# Minibinder variants against a Flavobacteriaceae OmpA-like domain

The target was an OmpA-like domain-containing protein from Flavobacteriaceae.

Target sequence: MKIPKIFFDLDKYDIKYVAEIQLQKVLAILNQYPTMSIDIRSHTDCRASYAYNERLSDNRAKATRMYLIDKGVAPNRLTAKGYGESQLVNDCGCEPTNESSCSELEHQKNRRSEFIITSINGKTCNE

Starting binder sequence: QLEVLRVKLDPDTTEEEIEELIEEIKKEGKKAKKIKIKLTFWLEVDYDKAIKALKRLLKAVKELQ

Modelled complex:
């Protein structure tokens, strides 16, 4: 049985291309602040199974991390995890029937990535 | 003593809110051991504004050093 491509029905050019352009800007910031670390969190809306959405979002977060590593960022500065549909920002859940009455615009707010960016204030010898 | 100053930034953050975040960093940031900036963006949205705002916040953090 093949994995459903519901997430990959999004136009690959529109989403991945824009994300890569913006990731290069994030990379420039990481290079400007070499002690900075980021935690990458990716999320979906609820309109597929929990397991599918967790796996897809995790693959996206880790692909983002690997992109930055391939561009020279030290691996220990980067963490990544997908959360699937477990952390919605609105009341647009699909339980119990895996359906939702929310509009596409409301679901779009859940299809997001988060960069938790840490800036260290001052020096410590034992960082 | 404040351990972590947490700052949230997303594409809906207004210019007024960004100015308030900068002032909070300048005022409270020297009391913190660490400043965390959470940048949230949506997959289909151009987030150049959010990246520019992040650079402004990071400049404010750098000036505390």
């Amino acid at each position: 049985m093949k994995i459903p491509k519901i997430f990959f029905d999004l136009d690959k050019y529109d989403i991945k291309y824009v994300a890569e352009i913006q990731l290069q800007k994030v990379l420039a910031i990481l290079n400007q602040y070499p002690t900075m670390s980021i935690d990458i969190r990716s999320h979906t809306d609820c309109r597929a199974s929990y397991a599918y959405n967790e796996r897809l979002s995790d693959n996206r977060a880790k692909a983002t991390r690997m992109y930055l590593i391939d561009k020279g960022v030290a691996p220990n500065r980067l963490t990544a995890k997908g959360y699937g549909e477990s952390q919605l920002v609105n009341d647009c859940g699909c339980e119990p029937t895996n359906e939702s009455s929310c509009s596409e615009l409301e679901h779009q707010k859940n299809r997001r990535s988060e960069f938790i960016i840490t800036s260290i204030n001052g020096k410590t010898c034992n960082e | 003593q404040l351990e972590v100053l947490r700052v949230k930034l997303d594409p809906d953050t207004t210019e007024e809110e960004i100015e308030e975040l900068i002032e909070e960093i300048k005022k409270e940031g020297k009391k913190a051991k660490k400043i965390k900036i959470k940048l949230t963006f949506w997959l289909e949205v151009d987030y150049d504004k959010a990246i520019k705002a992040l650079k402004r916040l990071l400049k404010a953090v750098k000036e505390l050093q």

All structures and binding effects here were computed, and only experiments could confirm them.

## 1. K38Q

Binder K38, on strand 2, lay against target E114 and I116 and formed a salt bridge with E114. With K38Q, the complex was predicted to be looser than with the running best, the starting design. No reliable pose emerged. Glutamine may have given up the charge pairing without offering enough nonpolar surface to compensate.

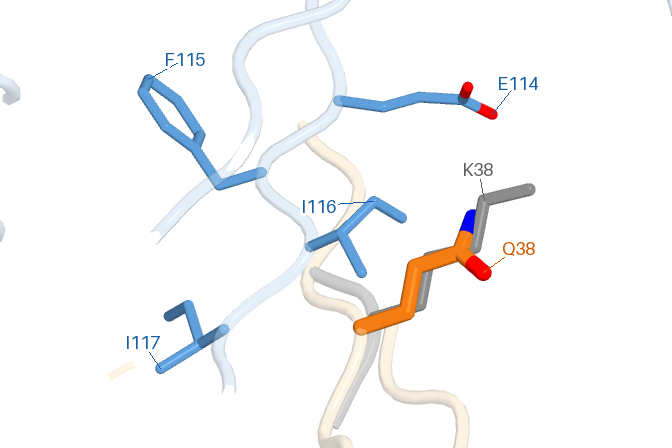
K38Q, with the old side chain in gray, the new one in orange, and target E114, F115, I116 and I117 in blue. Only one of the repeated predictions is pictured each time, with dashes for its possible hydrogen bonds; the description keeps to bonds found in a majority of the models.

## 2. I37L

Binder I37, on strand 2, shared a backbone hydrogen bond with target I117. Carrying I37L, the modelled complex appeared less stable than the running best. The mutant could not be placed with confidence. Isoleucine branches close to the backbone and favors strands more than leucine does, so the change may have unsettled the pairing.

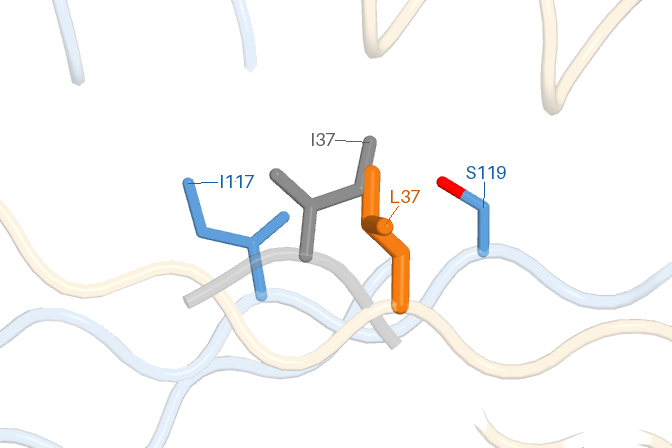
I37L overlaid on the earlier design's pose, beside target I117 and S119.

## 3. L58A

On helix 2, binder L58 rested against target Y33 and M36. In a word, the prediction for L58A was worse than for the running best. Its binding position was uncertain, but alanine was probably too short to cover this hydrophobic patch.

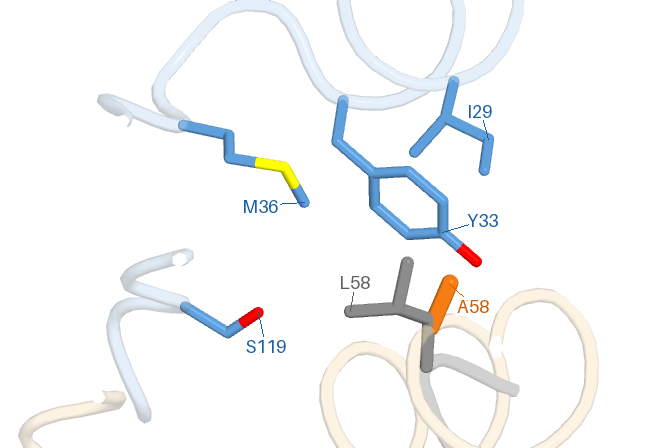
L58A overlaid on the earlier design's pose, with target I29, Y33, M36 and S119.

## 4. I35Q

Binder I35, on strand 2, paired through its backbone with target S119. Mutant I35Q was predicted to be affinity-lowering, and the starting design remained the running best. There was no dependable pose to inspect. Glutamine can make the same backbone bond, so the cost may have come from losing a hydrophobic, strand-favoring side chain.

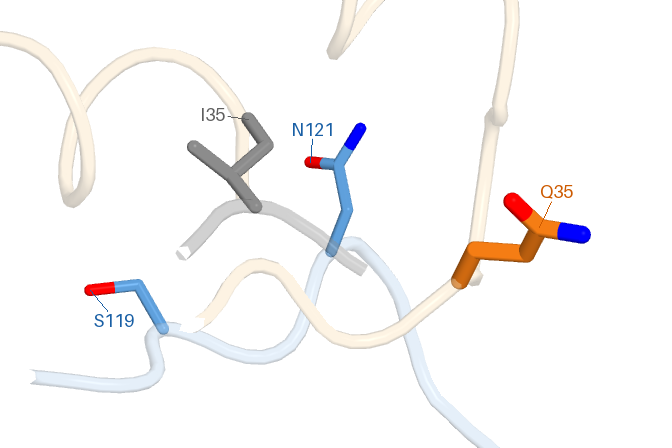
I35Q overlaid on the earlier design's pose, near target S119 and N121.

## 5. K36E

Binder K36, also on strand 2, touched target T118. For the K36E mutant, predicted binding improved greatly, and it became the running best.

E36 lay against both target I116 and T118. Binder K33 gained a backbone hydrogen bond with target N121, while binder T40 lost contact with target E114. No new salt bridge accompanied the charge reversal, so the benefit may have come from a better seated strand with longer backbone pairing.

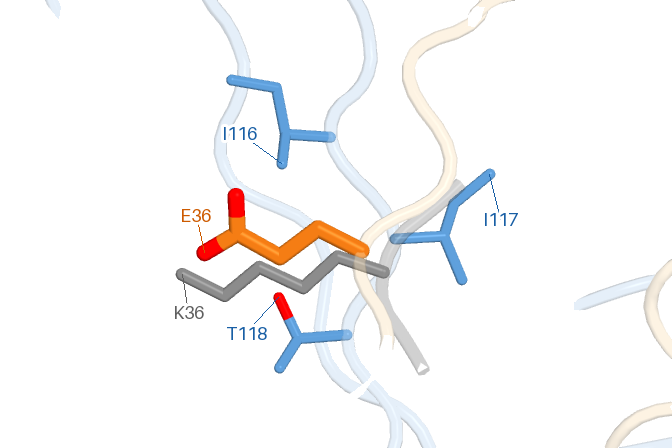
K36E beside target I116, I117 and T118.

## 6. L43E

In the loop after strand 2, binder L43 leaned on target R111 and shared a backbone hydrogen bond with it. Judged against the running best, the L43E mutant's predicted hold was firmer, and the change was carried forward with K36E.

E43 kept both contacts and added salt bridges to target R60 and R111, plus a backbone hydrogen bond to target Q108. Elsewhere, binder K33 met target T124 and binder F41 lost contact with target Q22. An acid probably suited this arginine-rich spot better than leucine did.

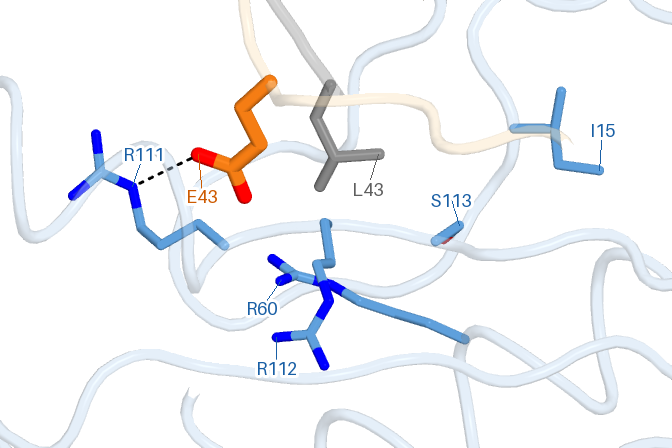
L43E among target I15, R60, R111, R112 and S113.

## 7. K30Y

Binder K30, on helix 1, only grazed target N121 and K123. With K30Y, the complex was predicted to be about as tight as with the running best, and the change was not kept. Y30 just brushed target N121, binder F41 gained contact with target S113, and binder K33 left target T124. Position 30 was probably too peripheral for the ring to help.

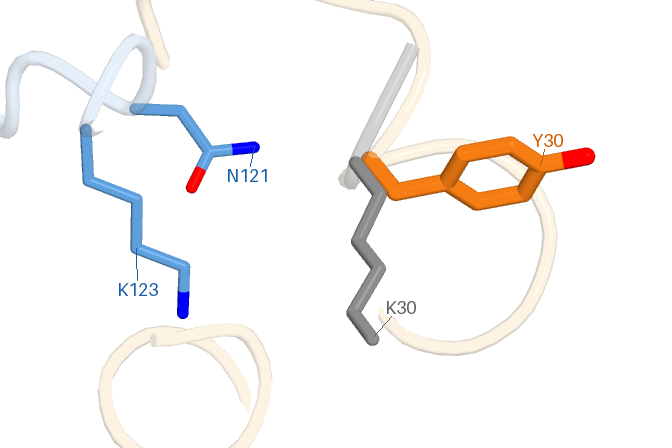
K30Y near target N121 and K123.

## 8. D12S

Binder loop residue D12 formed a salt bridge with target K109. Carrying D12S, the modelled complex appeared about as stable as the running best, which stayed in place. S12 made no lasting contact with the target. The bridge was probably worth little, as is common when water competes for both charges.

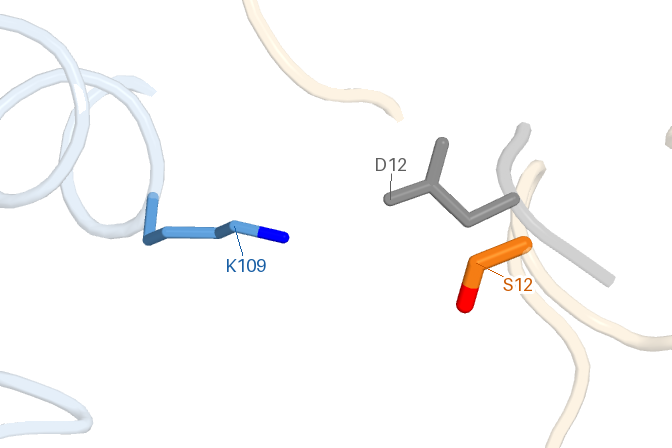
D12S with target K109.

## 9. E44N

Binder E44, in the loop after strand 2, made only glancing contact with target Q108. In a word, the predicted effect of E44N was neutral, and it was not adopted. N44 had no steady partner on the target, and binder K33 lost contact with target T124. Neither contact seemed to have contributed much.

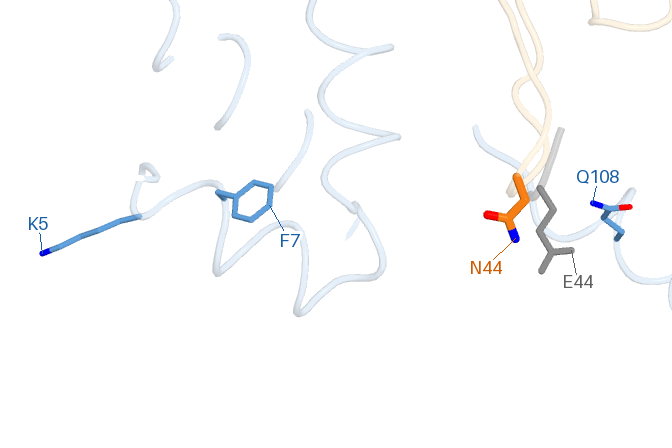
E44N near target K5, F7 and Q108.

## 10. K38Y

Binder K38 still lay across target E114 and I116, pairing its charge with E114. Mutant K38Y was predicted to be affinity-preserving, and the running best kept its lysine.

Y38 touched only target I116, and the contact between binder K33 and target T124 disappeared. The ring's packing may have offset the lost salt bridge in a way glutamine could not. However, K38Q was made in the starting design, so the two were not directly comparable.

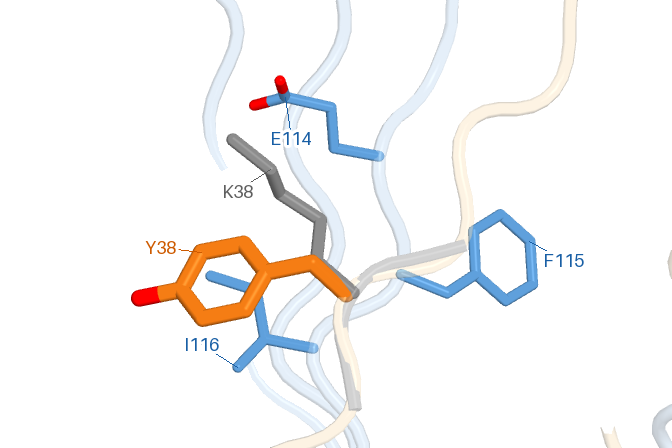
K38Y beside target E114, F115 and I116.

## 11. I35R

Binder I35 was still hydrogen-bonded to target S119, backbone to backbone. For the I35R mutant, predicted binding deteriorated sharply, and the change was dropped. No trustworthy pose was available to explain the loss. As with glutamine, a flexible polar side chain may have supported this end of strand 2 poorly.

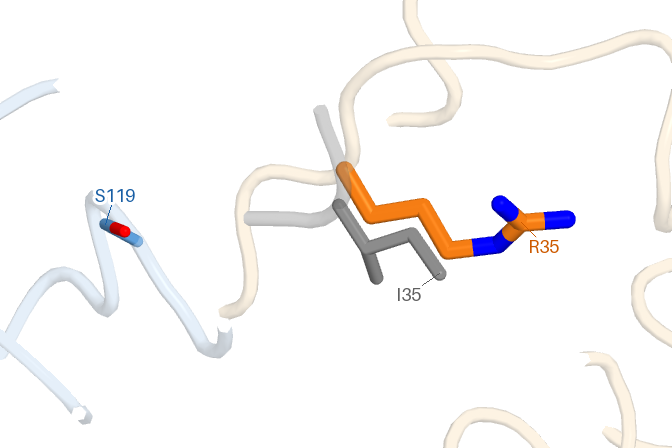
I35R with target S119.

## 12. E43V

Binder E43 formed salt bridges with target R60 and R111, rested on R111, and made backbone hydrogen bonds with target Q108 and R111. Judged against the running best, the E43V mutant's predicted hold was far looser, so glutamate stayed.

V43 preserved the backbone bonds and packing but neither salt bridge, and binder K33 parted from target T124. Together with L43E, this suggested that negative charge was the important feature here.

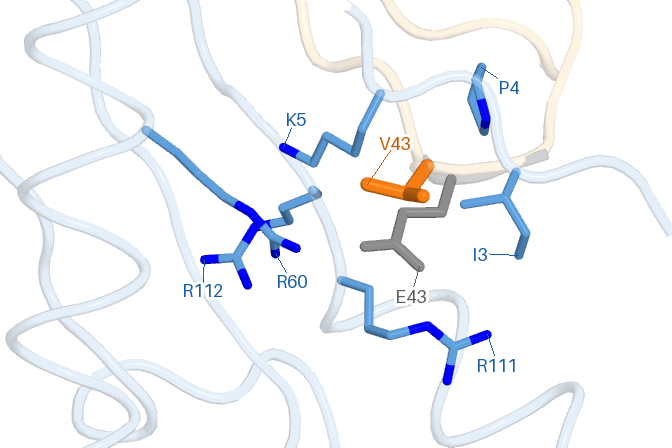
E43V among target I3, P4, K5, R60, R111 and R112.

## 13. E44F

Binder loop residue E44 scarcely reached target Q108. With E44F, the complex was predicted to be much the same as with the running best, which was retained. F44 settled against target I15, while binder K33 lost target T124. Acid, amide and aromatic side chains all fared alike, suggesting a tolerant position where an extra hydrophobic contact added little.

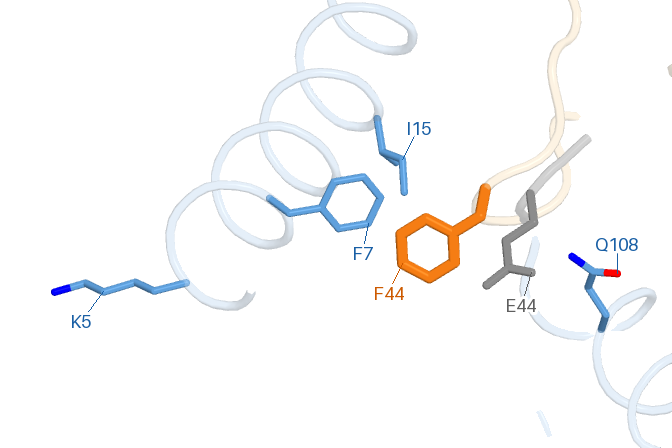
E44F near target K5, F7, I15 and Q108.

## 14. Y47N

Binder Y47, in the loop before helix 2, lay against target Q22. Carrying Y47N, the modelled complex appeared more stable than the running best, and the change joined K36E and L43E.

N47 still touched target Q22 and added side-chain and backbone hydrogen bonds to it. Binder F41 gained contacts with target F7 and V26, the salt bridge to target R111 passed from binder E43 to E44, and binder K33 left target T124. The small amide probably matched the target's glutamine better and may have let the neighboring residues settle closer.

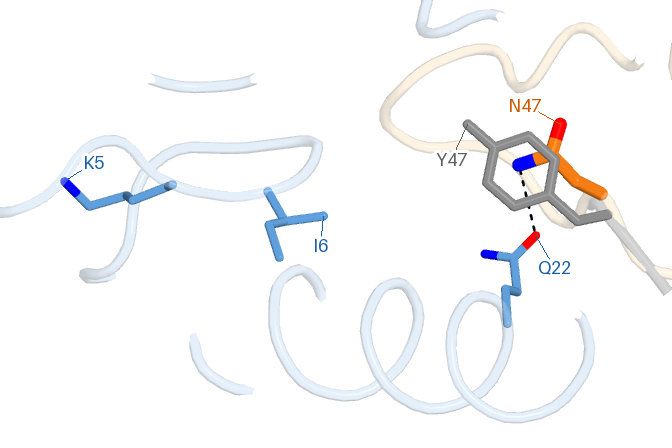
Y47N beside target K5, I6 and Q22.

## 15. L58R

Binder L58, on helix 2, still covered target Y33 and M36. In a word, the prediction for L58R was worse, so leucine stayed.

R58 touched the same residues, but binder E36 lost contact with target T118, binder I51 with target V26, and binder K59 lost its backbone hydrogen bond to target Y33. Fitting a long, charged side chain onto this hydrophobic patch may have shifted the helix.

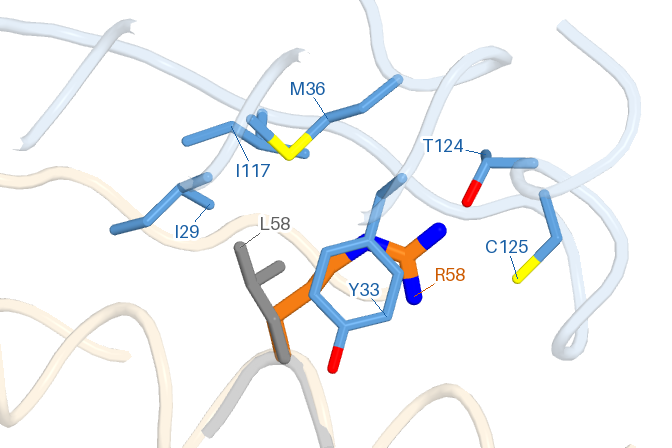
L58R among target I29, Y33, M36, I117, T124 and C125.

## 16. W42R

At the end of strand 2, binder W42 leaned on target K109. Mutant W42R was predicted to be affinity-preserving and was not carried forward. R42 kept that contact, although binder D12 lost its salt bridge to the same lysine. Arginine's long stem may have supplied enough packing to replace the ring.

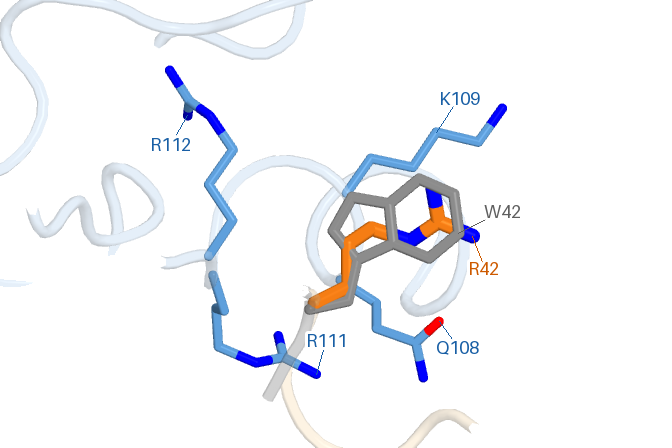
W42R near target Q108, K109, R111 and R112.

## 17. I35S

Binder I35 again began with its backbone bond to target S119. For the I35S mutant, predicted binding deteriorated, and the running best stood.

S35 kept that bond and added a hydrogen bond to target N121. However, binder K34 lost contact with target T118, binder F41 with target F7, and binder N47 lost its backbone bond to target Q22. Every polar replacement tried here fared worse, suggesting that isoleucine helped position the strand.

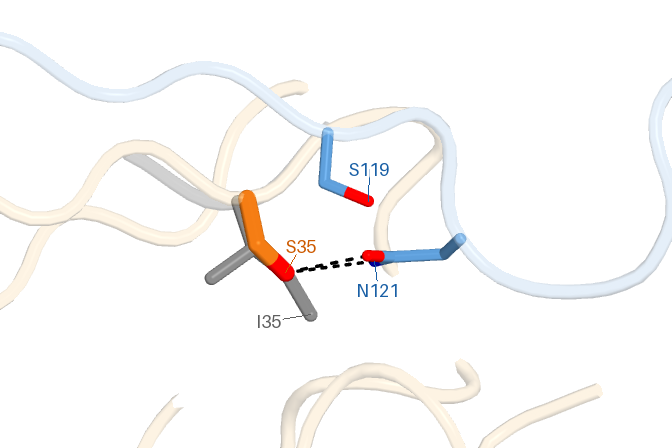
I35S beside target S119 and N121.

## The final design and what the predictions favored

The overall best design carried K36E, L43E and Y47N. It was predicted to bind far better than the start, and its interface was modelled with confidence.

Final binder sequence: QLEVLRVKLDPDTTEEEIEELIEEIKKEGKKAKKIEIKLTFWEEVDNDKAIKALKRLLKAVKELQ

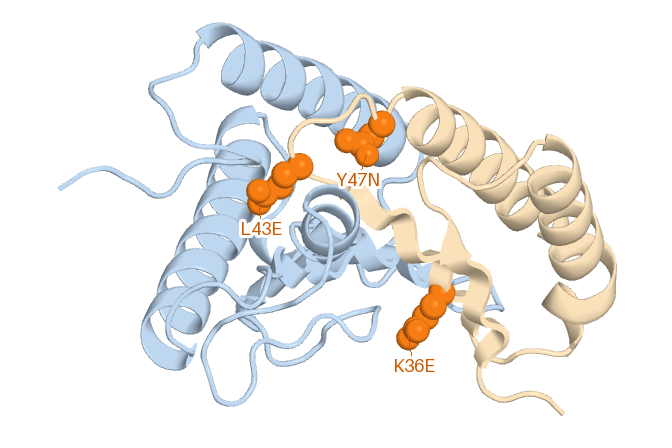
The final complex, with the target in pale blue, the binder in pale orange and the side chains that differ from the start as orange spheres.

The predictions favored a binder strand paired with the target's S113 to S119 stretch through binder I35, I37, L39 and F41, with isoleucine preferred at 35 and 37 and glutamate over lysine at 36. They also favored an acid at binder 43 near target R60 and R111, a small amide at 47 facing target Q22, and leucine at 58 on target Y33 and M36. Binder position 38 accepted lysine or tyrosine against target I116, while 12, 30, 42 and 44 tolerated the changes tried.

By the same predictions, the binder changes to avoid were polar or charged residues at 35, leucine at 37, glutamine at 38, hydrophobic residues in place of the acid at 43, and a very small or positively charged side chain at 58.